A phenylalanine set in a glycine-rich strand is the most distinctive residue of this site on a DUF6968 domain-containing protein from Rhodococcus. The binder is a helical miniprotein of 92 residues. However plausible they look, all structures and binding effects here are computed, not measured.

Target sequence: MDELPTFIADDIVMARTFDSPNGQVVLEVNTPRPFDAAAPEGDYCCTFRISGNMDAPYDGFGGGVDAVQALLLALAMAHEELRQTSPELTFLGETNLGLPVLNIKPDNAIEAVVSFPAP

Starting binder: MRRRRRRFRLNSPQIWIVNLMRVLYKQEFRERIREGGDPEEAKEEVLREVLRNLKKDYSPEDIRAALDFLNEFNGVFEEEELDEIFDEVMSE

Here is the predicted structure of the unmutated complex.
Amino acid sequence: MDELPTFIADDIVMARTFDSPNGQVVLEVNTPRPFDAAAPEGDYCCTFRISGNMDAPYDGFGGGVDAVQALLLALAMAHEELRQTSPELTFLGETNLGLPVLNIKPDNAIEAVVSFPAP
Amino acid sequence: MRRRRRRFRLNSPQIWIVNLMRVLYKQEFRERIREGGDPEEAKEEVLREVLRNLKKDYSPEDIRAALDFLNEFNGVFEEEELDEIFDEVMSE
């Protein structure tokens, strides 16, 4: 049975809190898992939720050929959503949220770049 | 309880189109809003542009499968509206 990816509130393997002028926003990420539990050799999804200082939670996902790709794309999709929803968000006082930033190449490959400032 | 046909068995190429579609849509939408565009007008215009881009490299069947999956997940467009936009772009 094929299902839409659904956020699992009791399966949070990682999270990050962001600051905005009026309150905090939280990203919560689920364990990557097959899109179809009956076909574990197929592609993976990694669901996430963005919530907090916002009207309603946003549920999203990343999809990939395995757990690693799905996770990386989920973090990158979370970045895209955070920028769209709240461009003023910061992480540790920086506008760089420390998440992968996506660039689509001419051959439809997806490049994801994350940067970490030196202490 | 209302039963719906929610059978989305996507293959790897179709899931990749889902990835591309989400990225392209969000980035283009953000760009149009940054340029002062109206959000309601941008919503439809951005979808058309994304579909035109994907049409260059992917079959209408694969694009439609990805589009249906994503719209069921996000619920941005009415199904009739989605049909109209898709059919217009693919027939161009």

That phenylalanine, target Phe61, meets the binder's first and third helices. Helix 1 also reaches the target's hydrophobic Leu102, Ile104 and Ile110 and acidic Glu80 and Glu81. Each candidate carries binder mutations made on the parent, the best design so far.

## Candidate 1

The Ser12His substitution is predicted to be roughly neutral for affinity. In helix 1, histidine keeps serine's hydrogen bond to target Asp43 and adds packing against Asp43 and Val65. Losses elsewhere, including binder Arg9's salt bridge to target Asp2, may offset this. The parent stays.

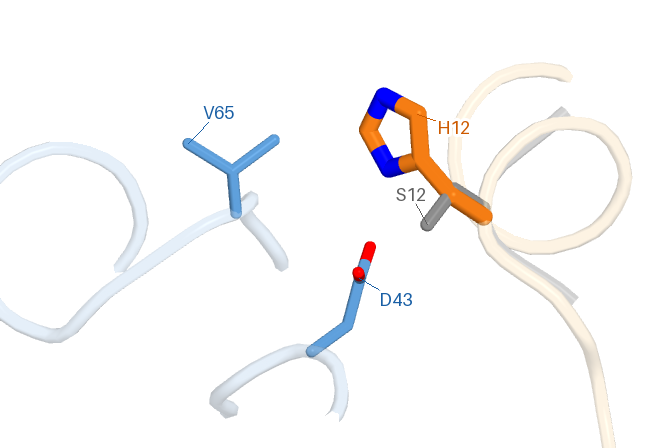
Ser12His beside target Asp43 and Val65, with the old side chain gray, the new one orange and target residues blue. Throughout, dashed lines are the polar contacts of just the one model drawn; the text counts only contacts that most of the models share.

## Candidate 2

Once Arg9Lys is in the sequence, expected affinity is essentially unchanged. The loop arginine forms salt bridges with target Asp2 and Asp36, whereas lysine finds no lasting partner, so those bridges seem to contribute little. The mutation is not kept.

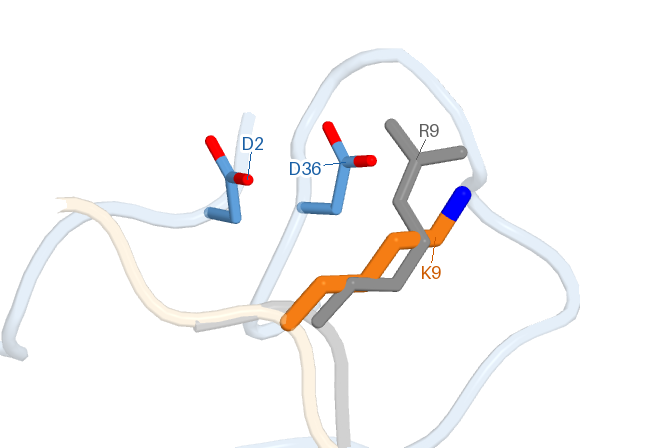
Arg9Lys with target Asp2 and Asp36.

## Candidate 3

Given Phe73Arg, predicted binding drops. The helix 3 phenylalanine lies against target Pro5, Asp59, Gly60 and Phe61. Arginine touches Leu4 and Phe61 and hydrogen-bonds to the Pro5 and Asp59 backbones, which apparently cannot make up for the ring. Phe73 stays.

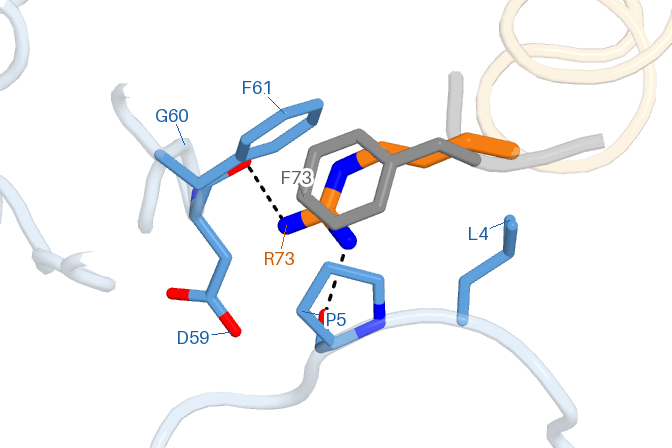
Phe73Arg among target Leu4, Pro5, Asp59, Gly60 and Phe61.

## Candidate 4

For Ser12Lys + Arg22Phe + Glu72Tyr, computed binding deteriorates sharply relative to the parent. Previously, Ser12 bonds to target Asp43, Arg22 in helix 1 bonds to the Phe61 backbone and rests against Phe61 and Met77, and Glu72 in helix 3 touches Leu4. The mutant cannot be placed reliably, so contacts cannot single out a cause. It is set aside.

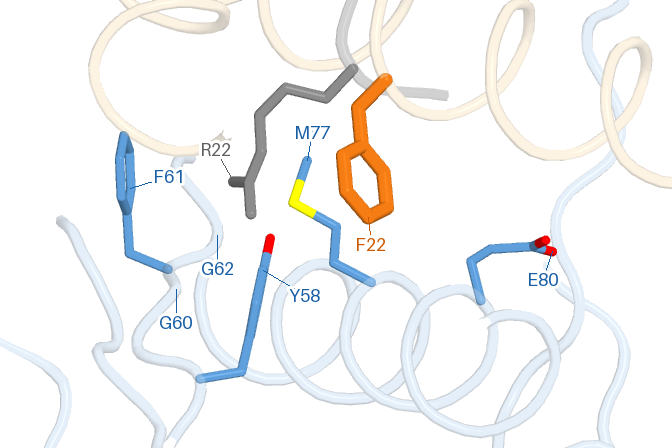
Arg22Phe with target residues including Phe61 and Met77.

## Candidate 5

Together, Arg9Lys + Ile15Val + Gln27Arg enhance predicted affinity. Lys9 only grazes target Asp36, and Val15 keeps isoleucine's contacts with Phe35, Asp43 and Gly63. Further along helix 1, Arg27 turns a hydrogen bond with target Glu80 into a salt bridge and also bonds to the Leu102 backbone. That charge pairing is a plausible source of the gain, though it is not tested alone. This becomes the parent.

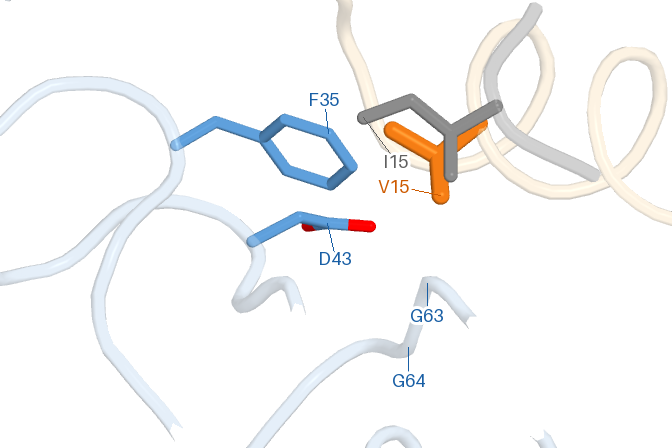
Ile15Val against target Phe35, Asp43, Gly63 and Gly64.

## Candidate 6

With Arg7His in place, modelled affinity is about the same. This loop position trades packing and a salt bridge with target Asp2 for a hydrogen bond to the Met1 backbone. Again, a charge pair with the target's N-terminus looks dispensable. The parent stands.

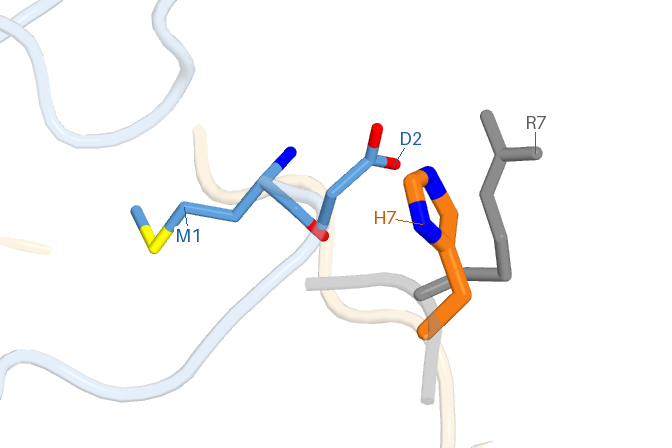
Arg7His near target Met1 and Asp2.

## Candidate 7

Given Tyr58Phe, predicted binding rises. Both rings, in the loop after helix 2, lean on target Asn108. With the hydroxyl gone, binder Asn53 gains a hydrogen bond to Asn108, while binder Trp16 loses touch with target Leu73. The plainer ring may let the polar groups around Asn108 pair more favorably. Phe58 is carried forward.

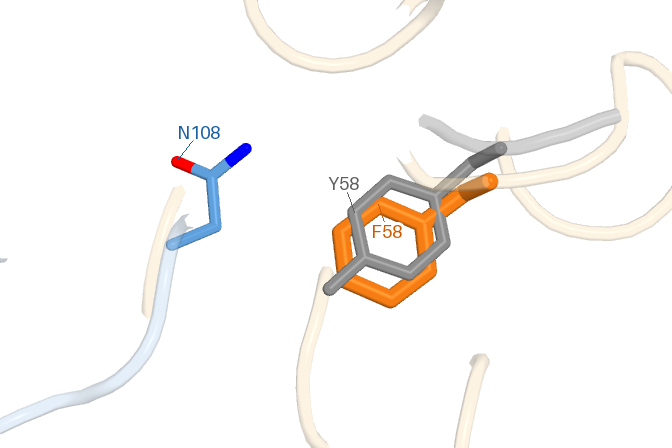
Tyr58Phe beside target Asn108.

## Candidate 8

For Asn53Ala + Phe69Leu, expected binding falls far below the parent's. Ala53 in helix 2 still bonds to target Asn108, now through its backbone. In helix 3, Phe69 spans target Leu4, Pro5, Phe35 and Phe61, whereas leucine reaches only Asp2 and Leu4. Lost aromatic packing is the likelier cause, though this pair cannot prove it. Neither is kept.

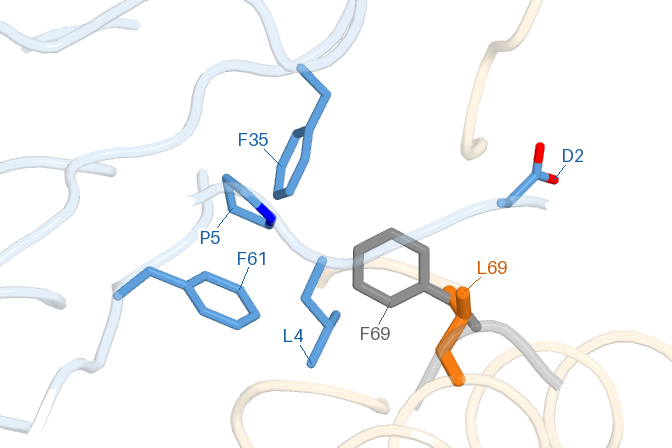
Phe69Leu with target Asp2, Leu4, Pro5, Phe35 and Phe61.

## Candidate 9

The Val18Thr + Phe73Trp substitutions enhance computed affinity. Thr18 in helix 1 largely gives up valine's contact with target Phe61. Trp73 retains Leu4, Pro5 and Phe61, extends over Asp59 and Gly60, and bonds to the Pro5 backbone. An indole offers both a broad face and a hydrogen-bond donor, which may explain the pair's gain. Both enter the parent.

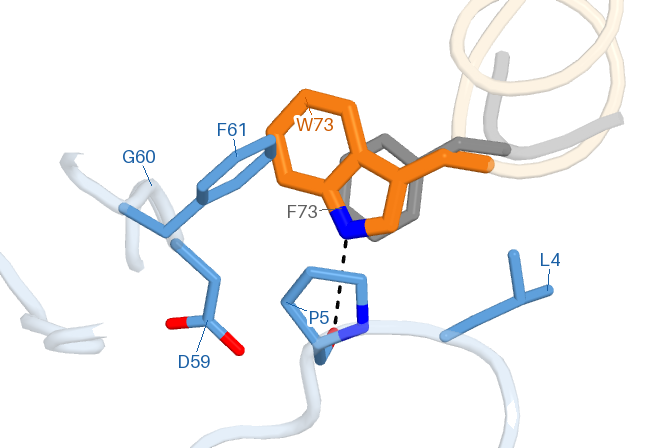
Phe73Trp among target Leu4, Pro5, Asp59, Gly60 and Phe61.

## Candidate 10

Once Asn19Arg + Arg22Tyr + Glu72Tyr are in the sequence, predicted affinity is much lower. The parent's Asn19 and Arg22 bond to the target backbone at Gly63 and Phe61, and its Glu72 touches Leu4. No dependable complex emerges for the mutant, so disruption of helix 1's hold on this strand is only a guess. The parent remains.

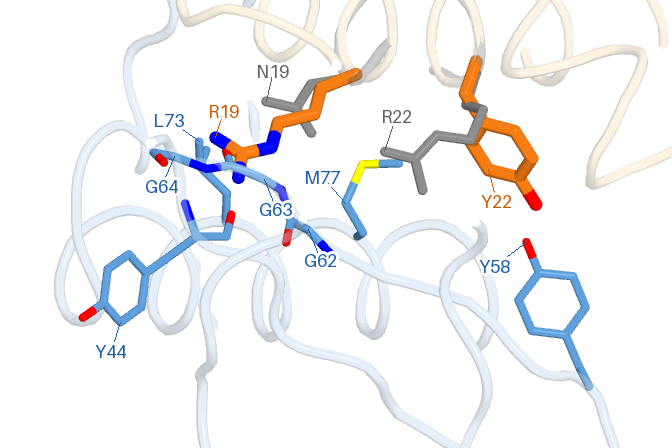
Asn19Arg + Arg22Tyr laid onto the parent's pose, near target Tyr58, Gly62, Gly63 and Met77.

## Candidate 11

Given Ser12Val + Phe58Arg, modelled binding drops steeply. Val12 touches target Val65 but cannot make serine's bond to Asp43, and Arg58 abandons the ring's contact with Asn108. The binder shifts, and its Trp16 and Leu20 also lose Asn108. Either mutation could be responsible, and both are discarded.

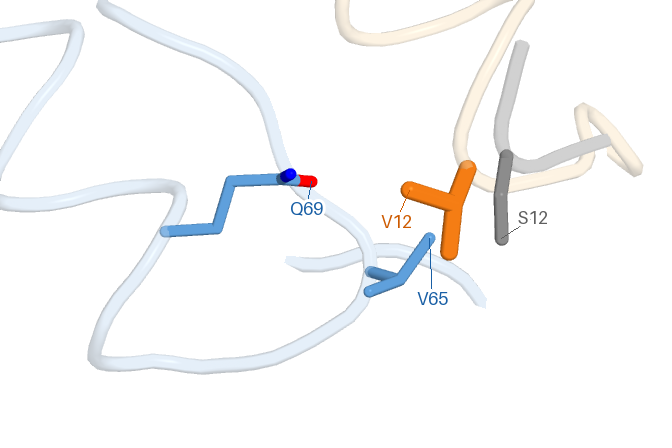
Ser12Val near target Val65 and Gln69, with the parent laid onto the new pose.

## Candidate 12

For Arg5Tyr + Trp16His + Asp57Tyr, predicted binding deteriorates. Loop position 5 loses only a glancing contact with target Glu3 and Leu4. His16 in helix 1 keeps tryptophan's bond to the Asn108 backbone and its contact with Ile110, but loses Ala109. Tyr57 in helix 2 bonds to the target's Pro106 backbone instead of Asn108. A looser hold around Asn108 may be the cost. None is kept.

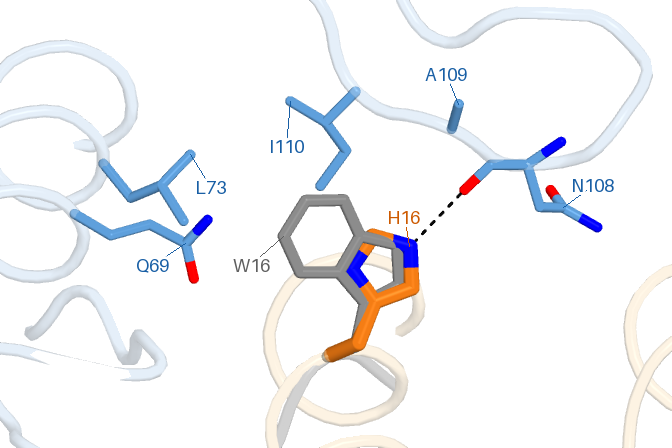
Trp16His with target residues including Asn108, Ala109 and Ile110.

## Candidate 13

The Lys26Met + Arg27Tyr substitutions reduce expected affinity. Helix 1 loses its salt bridges to target Glu81 and Glu80. Methionine instead lies against Glu80 and Gln84, and tyrosine hydrogen-bonds to Glu80, but this acidic patch seems to prefer positive partners. The parent is retained.

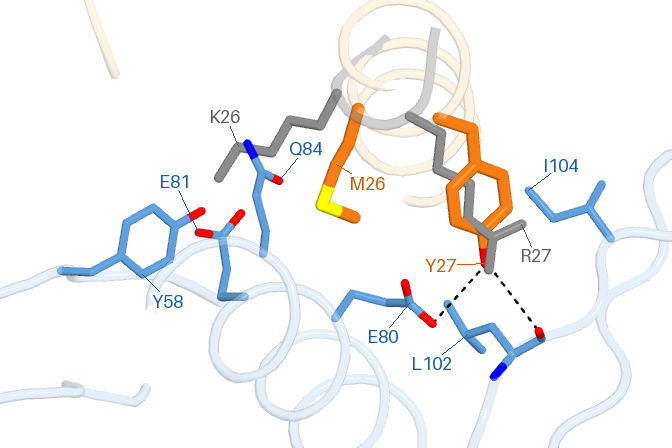
Lys26Met + Arg27Tyr near target Glu80, Glu81, Gln84 and Leu102.

## Candidate 14

With Arg22Val + Asn53Tyr + Leu70Ile in place, computed affinity is far lower. Tyr53 still bonds to target Asn108, and Ile70 in helix 3 still touches Phe61. The short Val22, however, loses arginine's bond and packing with Phe61 and scarcely reaches Met77. That makes it the main suspect, though it is not isolated. The parent stays.

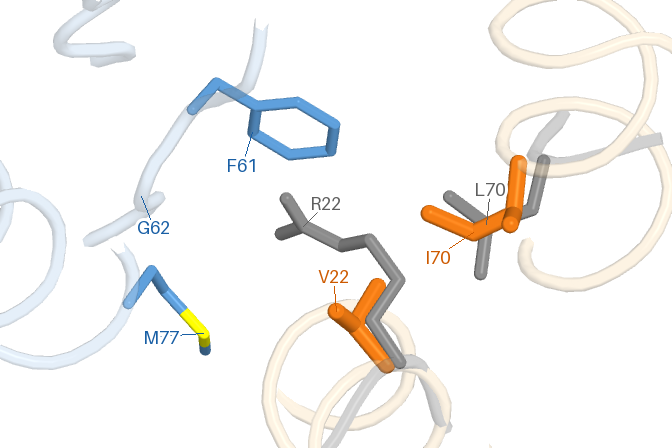
Arg22Val + Leu70Ile around target Phe61, Gly62 and Met77.

## Candidate 15

Given Leu20Asn + Arg27Thr + Phe58Tyr, predicted binding drops heavily. Asn20 in helix 1 gains a bond to the target's Asn108 backbone, but loses Ile110 and puts a polar group beside Ile104. Thr27 loses both Glu80 and Leu102. Tyr58 still touches Asn108 but undoes an earlier gain. All three may contribute, and none is adopted.

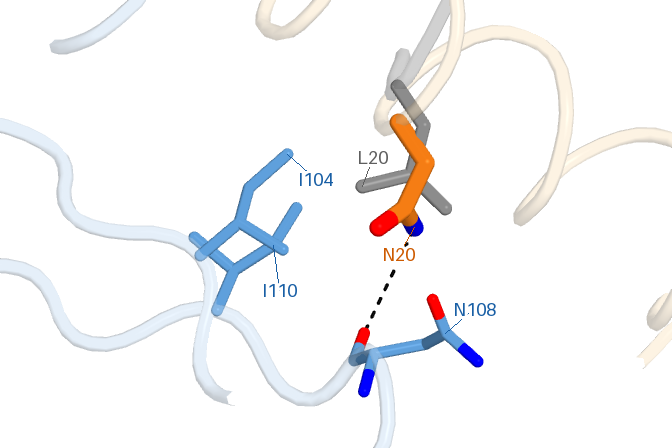
Leu20Asn beside target Ile104, Asn108 and Ile110.

## Candidate 16

For Phe69Leu alone, modelled binding deteriorates severely. The ring's packing with target Leu4, Pro5, Phe35 and Phe61 dwindles to a brush with Phe35. Binder Trp73 also loses its Leu4 contact and Pro5 bond, suggesting that Phe69 supports its neighbor. This mutation could by itself account for candidate 8. The parent stands.

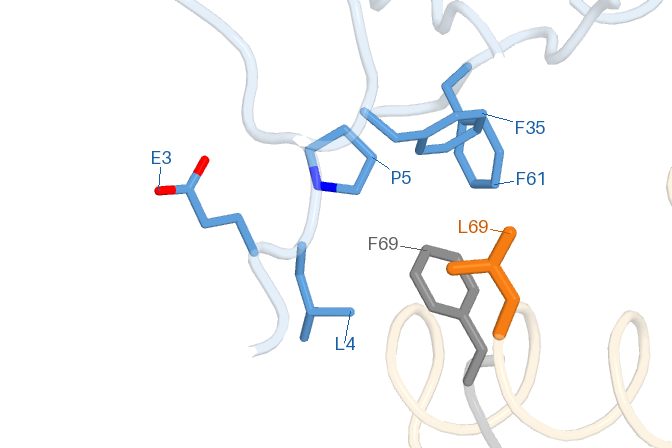
Phe69Leu with target Glu3, Leu4, Pro5, Phe35 and Phe61.

## What the target wants

The best design is candidate 9, predicted to bind far better than the start. It carries Arg9Lys + Ile15Val + Val18Thr + Gln27Arg + Tyr58Phe + Phe73Trp.

Final binder: MRRRRRRFKLNSPQVWITNLMRVLYKREFRERIREGGDPEEAKEEVLREVLRNLKKDFSPEDIRAALDFLNEWNGVFEEEELDEIFDEVMSE

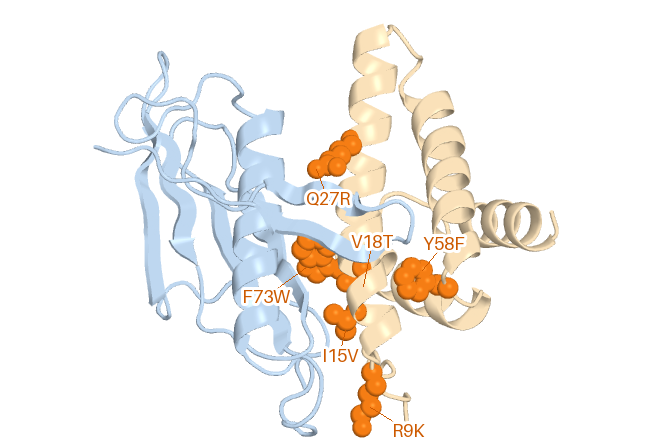
The final complex, with the target pale blue, the binder pale orange and side chains that differ from the start as orange spheres.

The predictions favor aromatic side chains over target Leu4, Pro5 and Phe61: phenylalanine at binder position 69, and probably tryptophan at 73. Beside target Asn108, they prefer phenylalanine to tyrosine at 58. Less directly, from combined mutations, they favor binder Asn19 and Arg22 bonding to the glycine-rich strand's backbone, Trp16 and Leu20 covering target Ile110, and positive charges at 26 and 27 facing Glu81 and Glu80.

Binder positions 7, 9 and 12 tolerate the single mutations tried. The predictions argue against leucine at 69 and arginine at 73, and, more tentatively, against replacing Arg22, making position 20 polar or removing the charges opposite the target's acidic helix.